# A nanobody against a GON domain-containing protein

An arginine reaches out from a loop of the target, a GON domain-containing protein, to meet a histidine and acidic side chains of a nanobody's CDR3. Every structure and outcome here is a computed prediction, unsupported by experiment.

Target: MDERKDLLAYCGFYCGDCLGYTGVIADTAMNFKKVLEKYRFDQTAKCLFPKELKEYGKLFEMLEFMTGLKCEKICREREDSDTSCTVRKCCRDRNFYACYECDDFEICDNLKSIHKGLHYNSSVKNLKAIKEMGLKNWIIRGKRHCYWNEGDDFL

Starting nanobody: QVQLVESGGGLVQAGGSLRLSCAASESIKDFYVTGWFRQAPGPEREFVATILKFGGSTYYRNSVKGRFTISRDNAKNTVYLQMNNMKPEDTAVYYCAAVRYHHLFGFFEFDYWGQGTQVTVSS

Predicted structure:
Amino acid sequence: MDERKDLLAYCGFYCGDCLGYTGVIADTAMNFKKVLEKYRFDQTAKCLFPKELKEYGKLFEMLEFMTGLKCEKICREREDSDTSCTVRKCCRDRNFYACYECDDFEICDNLKSIHKGLHYNSSVKNLKAIKEMGLKNWIIRGKRHCYWNEGDDFL
Amino acid sequence: QVQLVESGGGLVQAGGSLRLSCAASESIKDFYVTGWFRQAPGPEREFVATILKFGGSTYYRNSVKGRFTISRDNAKNTVYLQMNNMKPEDTAVYYCAAVRYHHLFGFFEFDYWGQGTQVTVSS
């Protein structure tokens, strides 16, 4: 397994596991959308299952939105602006590779606020593990925490 | 390879108008978000306006609301920024920006940037 240190986002989330960069949701949605279009499943839904699939149009709209849940570039390849990730800007200003180099990452409101908090608990666990075992070992042998593999529920 | 090319920059008197254009090398209907940023002398590109693929929703920096209008023409593969009632503080290099996909982060990230066009507003 190739270890790519550059896939670690500054906040402690690993782009290699990210739904956006892996594209698993977006690509699956696109494939499903193409199948539905090819077979004109809207006609099947309307004519044969009007009760069961009465919400088909809304499903299709949600599916179209999900095709856009993808990233083409990793966090480290992006240019900063006043609308971009504030954690990345903070780390770049301090010449930190990621937040594990900051003494205050466990109490950082900036880190807590990005992604509306969705990945905060997982990111802190990852940053702690990286600080303890090193980035290379964490990528290869460590647990890469994500909200979906921790049993965490985000309101 | 995505390329974004800005045009329409130049010198304008305060109170005047300019229209910027951004031509894309690929179809702009494939971009979830397109927009404009600007950079005066300083470290950071600042947001000006965006337009979303779905619904055509637009968002503006507060200081340009009511004066600037972003639009797009899918047939011409071009994004526009109409700038009216311009002020000296609008002086900057203006950048077209685009991203093909919606990011999962609650902020705007852009993957593709143009080379910029200078806009200068004289008092």

Numbering is sequential along each chain. Each trial modifies the incumbent, the best design so far. Replaced residues always belong to the nanobody, and their contact partners to the target.

## CDR3 along the target's G68 to R88 stretch

Q: Trial 1 combines Y101Q, H102Q, F108Y and E109Y. Y101 rests on G68, K70 and E72, H102 and F108 make backbone hydrogen bonds with G68 and T83 respectively, and E109 forms a salt bridge with R88. How does it fare?

A: It scores far below the incumbent, with no reliable binding geometry. Tyrosine cannot supply the charge that pairs with R88, a plausible cost, though any of the four replacements could contribute.

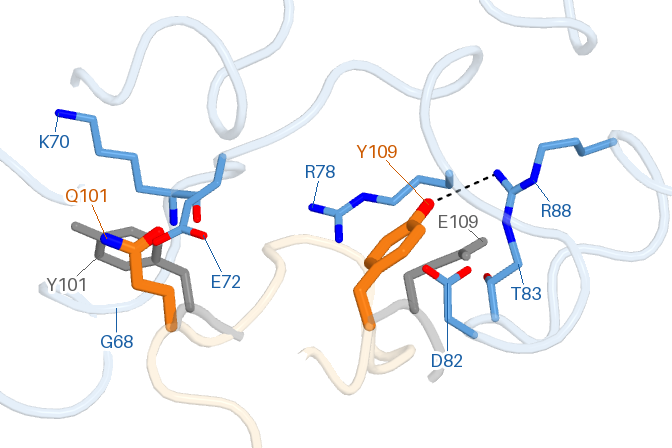
E109Y and Y101Q near target G68, K70, E72, R78 and R88, with old side chains gray, new ones orange and target residues blue. These views use one predicted model apiece and draw its polar contacts as dashes; the text goes by what most predictions agree on, which may be fewer bonds.

Q: Trial 2 makes Y101W, F105L, E109L and D111E. Y101 lies against G68, K70 and E72, and F105 against H115, while E109 and D111 pair with R88 and R78. What happens?

A: Computed binding drops sharply, and the complex cannot be placed with confidence. Leucine at 109 would put a hydrocarbon beside two arginines, which may be part of the trouble.

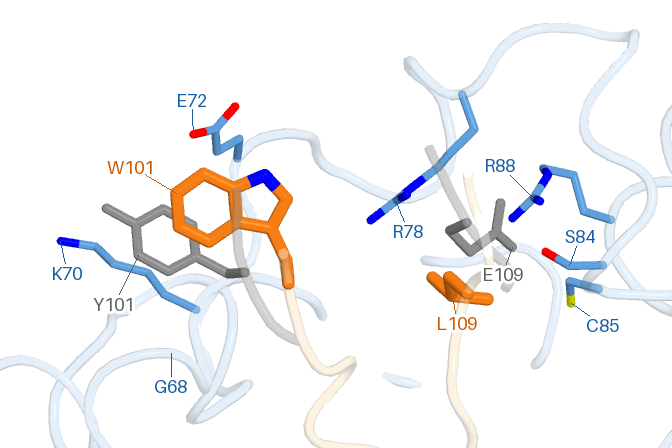
Y101W and E109L with target G68, K70, E72, R78 and R88.

Q: Trial 3 brings F54L, Y101L, L104N and F105M. F54, in CDR2, touches E64, Y101 covers G68, K70 and E72, L104 meets L19, G20 and L69, and F105 meets H115. What is the result?

A: The calculation strongly disfavors it and finds no dependable arrangement. Three aromatic rings disappear, and a polar amide would face target leucines. Their separate effects are unknown.

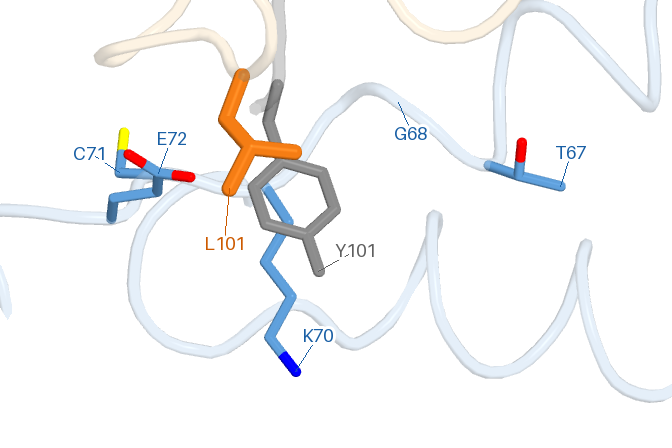
Y101L beside target T67, G68, K70, C71 and E72.

Q: Trial 4 tries E109W and D111Y. E109 pairs with R88 and hydrogen-bonds to the C85 backbone, while D111 pairs with R78 and contacts K73. How do aromatics compare?

A: They are far inferior by the score, leaving the docking uncertain. Rings can stack on arginine, but here they probably cannot make up for the lost negative charges, or are too bulky.

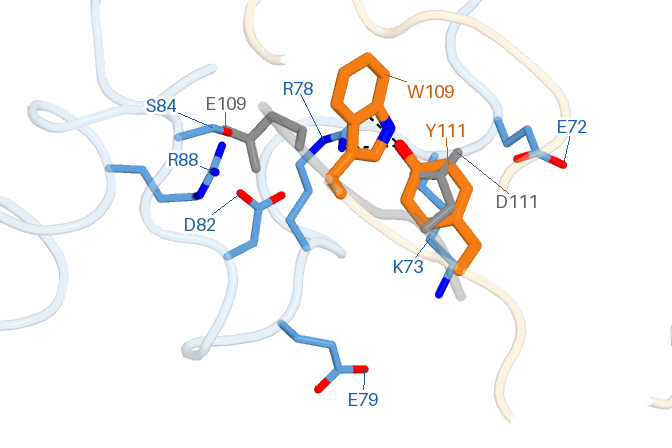
E109W and D111Y among target E72, K73, R78, S84 and R88.

## The target's F65, E72 and H115 surroundings

Q: Trial 5 pairs Y32F with R100A. Y32, in CDR1, leans on F65, and R100 forms a salt bridge with E72. What follows?

A: Computed binding is about unchanged, and the incumbent stays. F32 touches F65 and G68, A100 still reaches E72, and the binder's D111 gains a hydrogen bond to the E72 backbone. The lost salt bridge may matter little, or these gains may offset it.

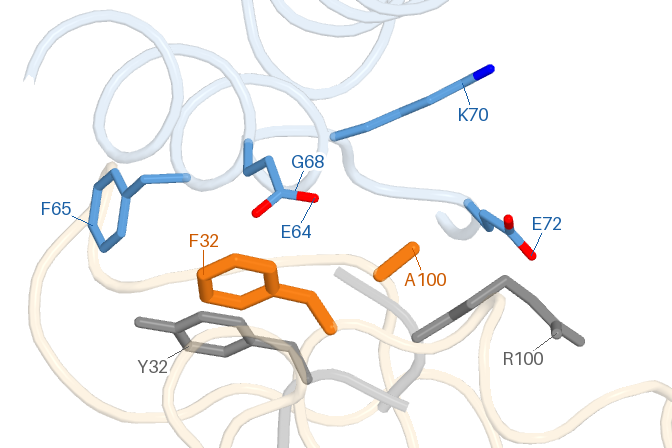
Y32F and R100A near target F65, G68 and E72.

Q: Trial 6 makes F54L, Y101M, F107L and D111E. F54 touches E64, Y101 spans G68, K70 and E72, F107 sits against S84, C85, I114 and H115, and D111 pairs with R78. Where does it rank?

A: Far below the incumbent, without a trustworthy model of the complex. The replacements keep broadly similar hydrophobicity and charge, so shape may be the issue, but no contacts are available to show it.

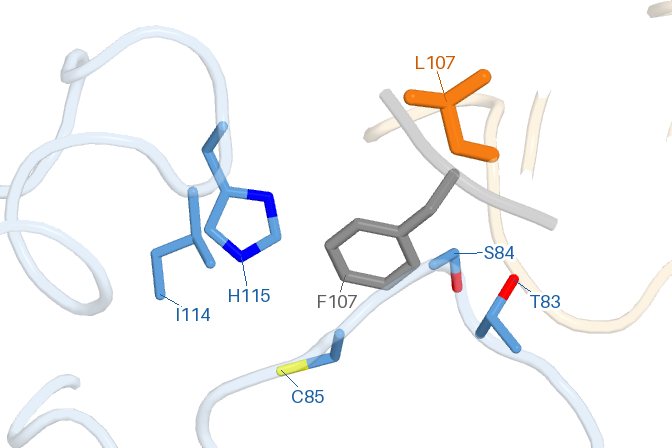
F107L beside target S84, C85, I114 and H115.

Q: Trial 7 combines Y32F, F107V, E109I and Y112N. Y32 meets F65, F107 contacts S84, C85, I114 and H115, E109 pairs with R88, and Y112 hydrogen-bonds to E72. What does the calculation say?

A: The design underperforms badly in silico and settles on no clear position. Y32F was part of a neutral trial, so suspicion falls more on the smaller residues at 107 and 112 and the missing acid at 109.

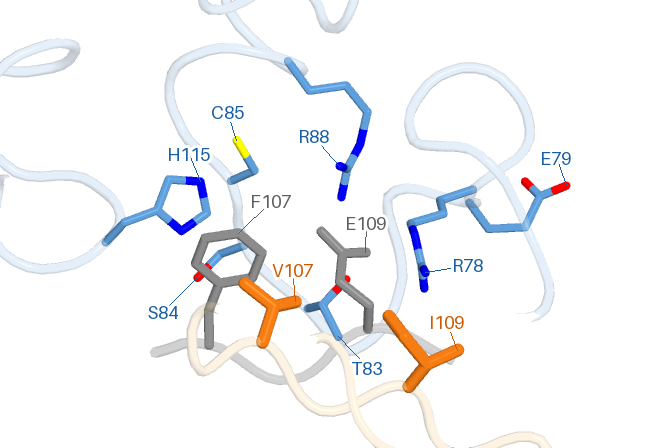
F107V and E109I with target R78, S84, C85, R88 and H115.

Q: Trial 8 tries K29S, Y32Q, F107L and D111A. K29 has no lasting contact, Y32 touches F65, F107 lies between C85 and H115, and D111 engages K73 and R78. How does it do?

A: Computed binding goes down. S29, Q32 and L107 make no persistent contacts. A111 keeps its packing and backbone hydrogen bond with K73 but cannot pair with R78. Losing that bridge and the packing of F107 may explain the decline.

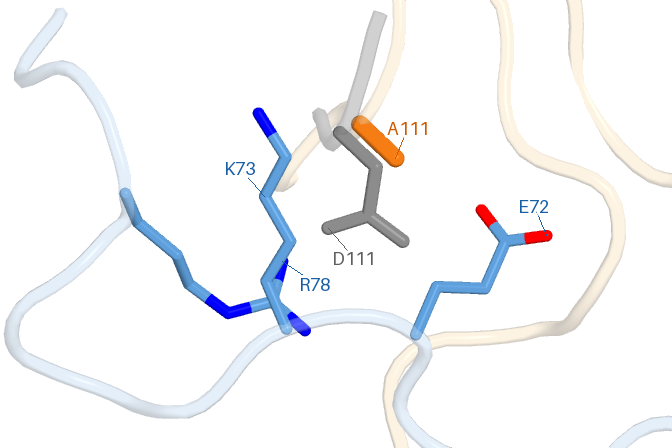
D111A beside target E72, K73 and R78.

## The target's F65 to L69 patch

Q: Trial 9 makes Y101G and H102F. Y101 rests on G68, K70 and E72, while H102 touches L69 and bonds backbone to backbone with G68. What is the outcome?

A: It scores above the incumbent, and both replacements carry forward. G101 only grazes G68 and K70, but F102 keeps the backbone bond and packs against F65, G68 and L69. Nearby, the binder's L104 loses G20 and L69, and its F107 trades S84 for F65. Phenylalanine probably suits this hydrophobic patch, and glycine may let the loop adjust, though neither is tested alone.

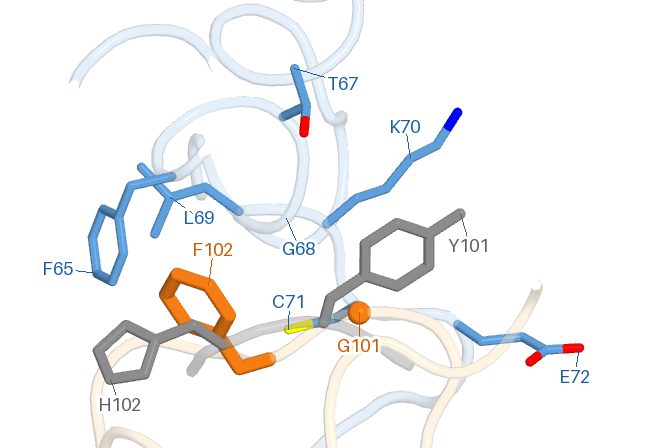
H102F and Y101G against target F65, G68, L69 and K70.

Q: Trial 10 brings D30N, Y32Q, F102I and E109D. D30 has no regular partner, Y32 now touches G68, F102 covers F65, G68 and L69, and E109 pairs with R88. How does it compare?

A: The calculation favors it, and all four replacements join the incumbent. N30 remains without a partner, Q32 keeps G68, and I102 retains F65, L69 and the backbone bond. D109 bridges both R78 and R88 and hydrogen-bonds to S84, while the binder's F105 gains L118 and H119. Unlike the earlier replacements at 109, aspartate preserves the charge, and its shorter reach may fit the arginines better.

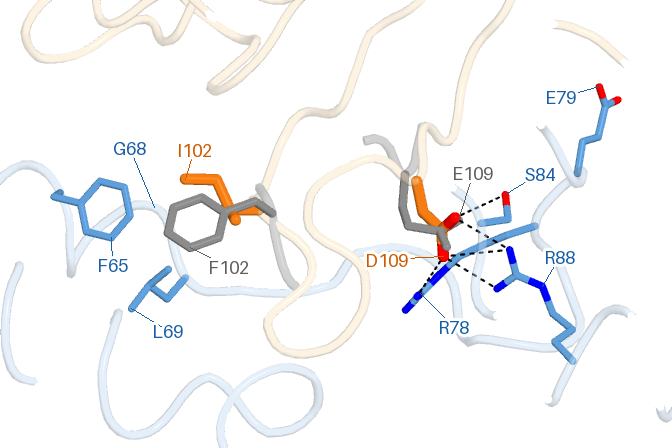
F102I and E109D with target F65, L69, R78, S84 and R88.

Q: Trial 11 combines L52H, I102L, F108L and Y112R. L52, in CDR2, and I102 both press on F65, F108 rests on T83, and Y112 contacts E72 and K73. What happens?

A: Computed binding falls steeply, and no convincing complex emerges. Histidine would add polarity beside F65, and arginine would approach the positive K73 as well as E72. Leucine at 102 cannot be judged separately.

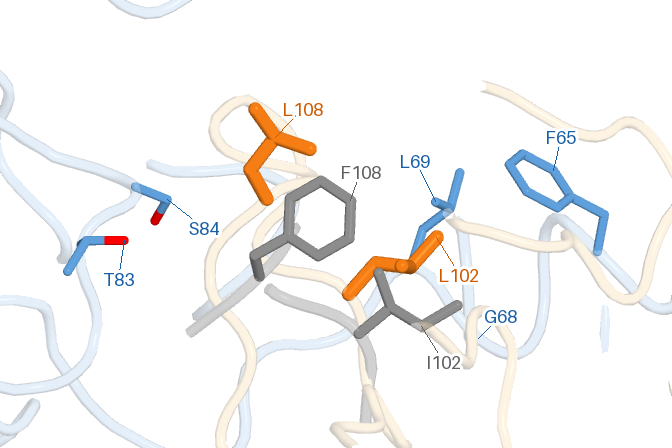
I102L and F108L near target F65, L69 and T83.

## The target's L19, R78 and H115 region

Q: Trial 12 makes Q32G, L52K, L104I and D111M. Q32 touches G68, L52 touches F65, L104 meets L19 and G20, and D111 contacts K73. How does it score?

A: Far below the incumbent, with its placement unresolved. A lysine beside hydrophobic F65 and the loss of an acid near K73 are possible causes.

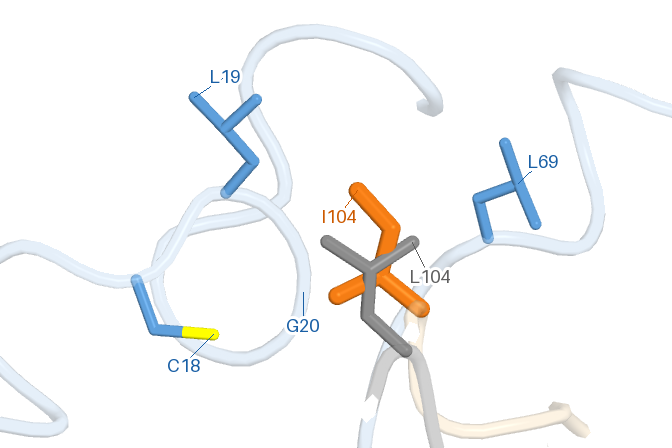
L104I beside target C18, L19, G20 and L69.

Q: Trial 13 tries Q32L, H103K, D111A and Y112F. Q32 meets G68, H103 touches C71 and hydrogen-bonds to R78, D111 contacts K73, and Y112 hydrogen-bonds to E72. What results?

A: It is much inferior by the score, and the modelled position is unreliable. Lysine could repel R78, especially with a nearby acid removed, and phenylalanine lacks the hydroxyl to offer E72.

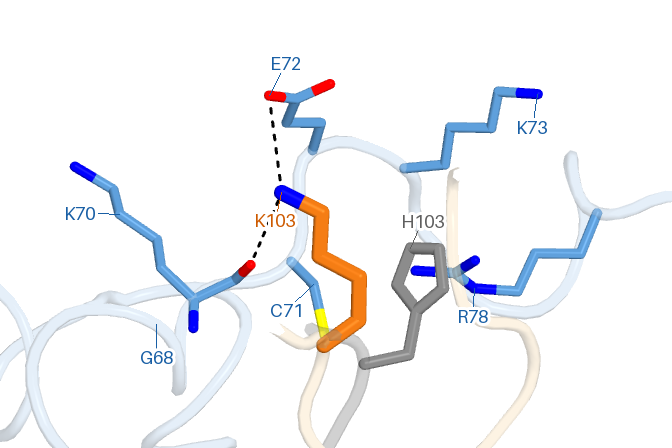
H103K among target C71, E72, K73 and R78.

Q: Trial 14 makes L104V, F105S, G106E and F108G. L104 touches L19 and G20, F105 nestles among F13, C18, H115, L118 and H119, G106 brushes R78 and H115, and F108 rests on T83. How does it fare?

A: It underperforms in silico. V104 merely skims L69, S105 retains only H115, and G108 meets T83 through a backbone hydrogen bond. The binder's I102 also loses L69. E106 gains a salt bridge with R78, apparently too little to repay the lost packing.

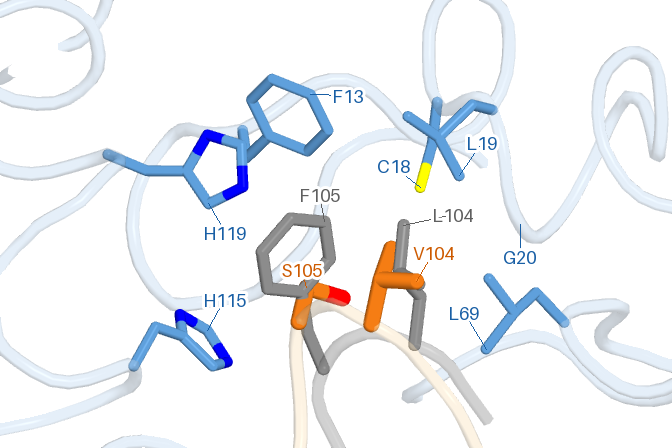
F105S and L104V near target F13, L19, L69, H115 and H119.

Q: Trial 15 combines K29S, F54Y, L104P and G106H. K29 lacks a stable contact, F54 touches E64, L104 meets L19 and G20, and G106 lightly contacts R78 and H115. What is the verdict?

A: Computed binding goes up, and all four replacements are kept. S29 has no steady partner, Y54 keeps E64, P104 contacts L19, G20 and L69, and H106 reaches C85. The binder's I102 adds a backbone bond with K70, and its F105 exchanges L118 for L19 and a backbone hydrogen bond to H115. Proline may hold the loop in a fitting shape, though the credit cannot be divided.

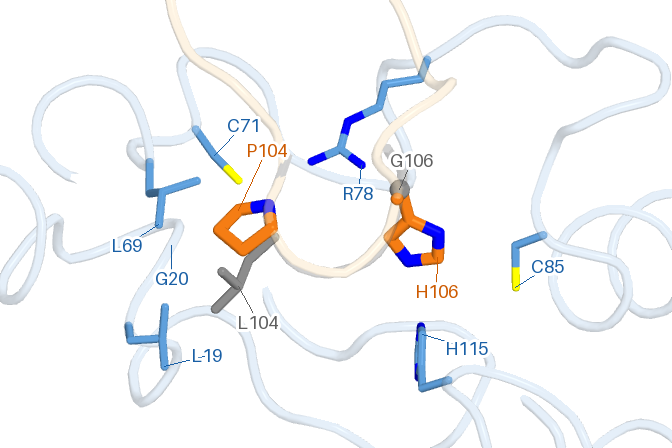
L104P and G106H with target L19, G20, L69, C85 and H115.

## The whole interface

The best design comes from trial 15. It scores far above the start, has a confidently predicted interface, and carries K29S, D30N, Y32Q, F54Y, Y101G, H102I, L104P, G106H and E109D.

Final nanobody: QVQLVESGGGLVQAGGSLRLSCAASESISNFQVTGWFRQAPGPEREFVATILKYGGSTYYRNSVKGRFTISRDNAKNTVYLQMNNMKPEDTAVYYCAAVRGIHPFHFFDFDYWGQGTQVTVSS

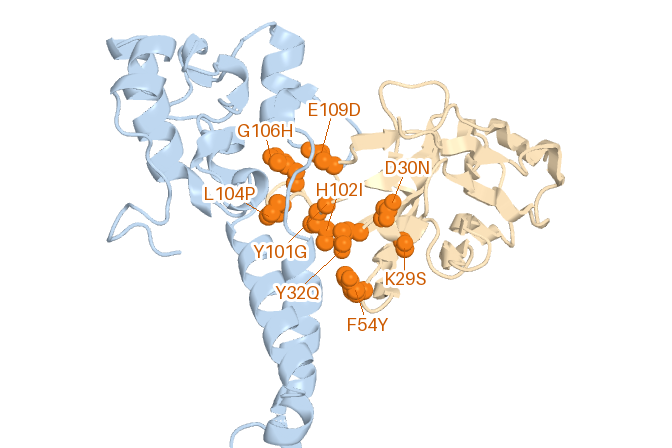
The final complex, with the target pale blue, the binder pale orange and side chains that differ from the start as orange spheres.

The predictions favor a CDR3 that combines hydrophobic packing with well-placed acids. Binder position 102 suits isoleucine or phenylalanine against target F65 and L69, with glycine preceding it and L52 also covering F65. Proline fits at 104 beside target L19, and the ring of F105 lies among target F13, H115, H119 and Y147.

On the polar side, the favored design offers D109 to target R78 and R88, H103 to R78, D111 to K73 and Y112 to E72. Its framework, never varied, uses E44, R45 and R61 to pair with target K89, E79 and D82 respectively.

The calculation disfavors designs that remove the acid at 109, alter D111, shrink F105 or F107, or put a positive charge beside target F65 or R78. These replacements always came with others, so each warning is an inference.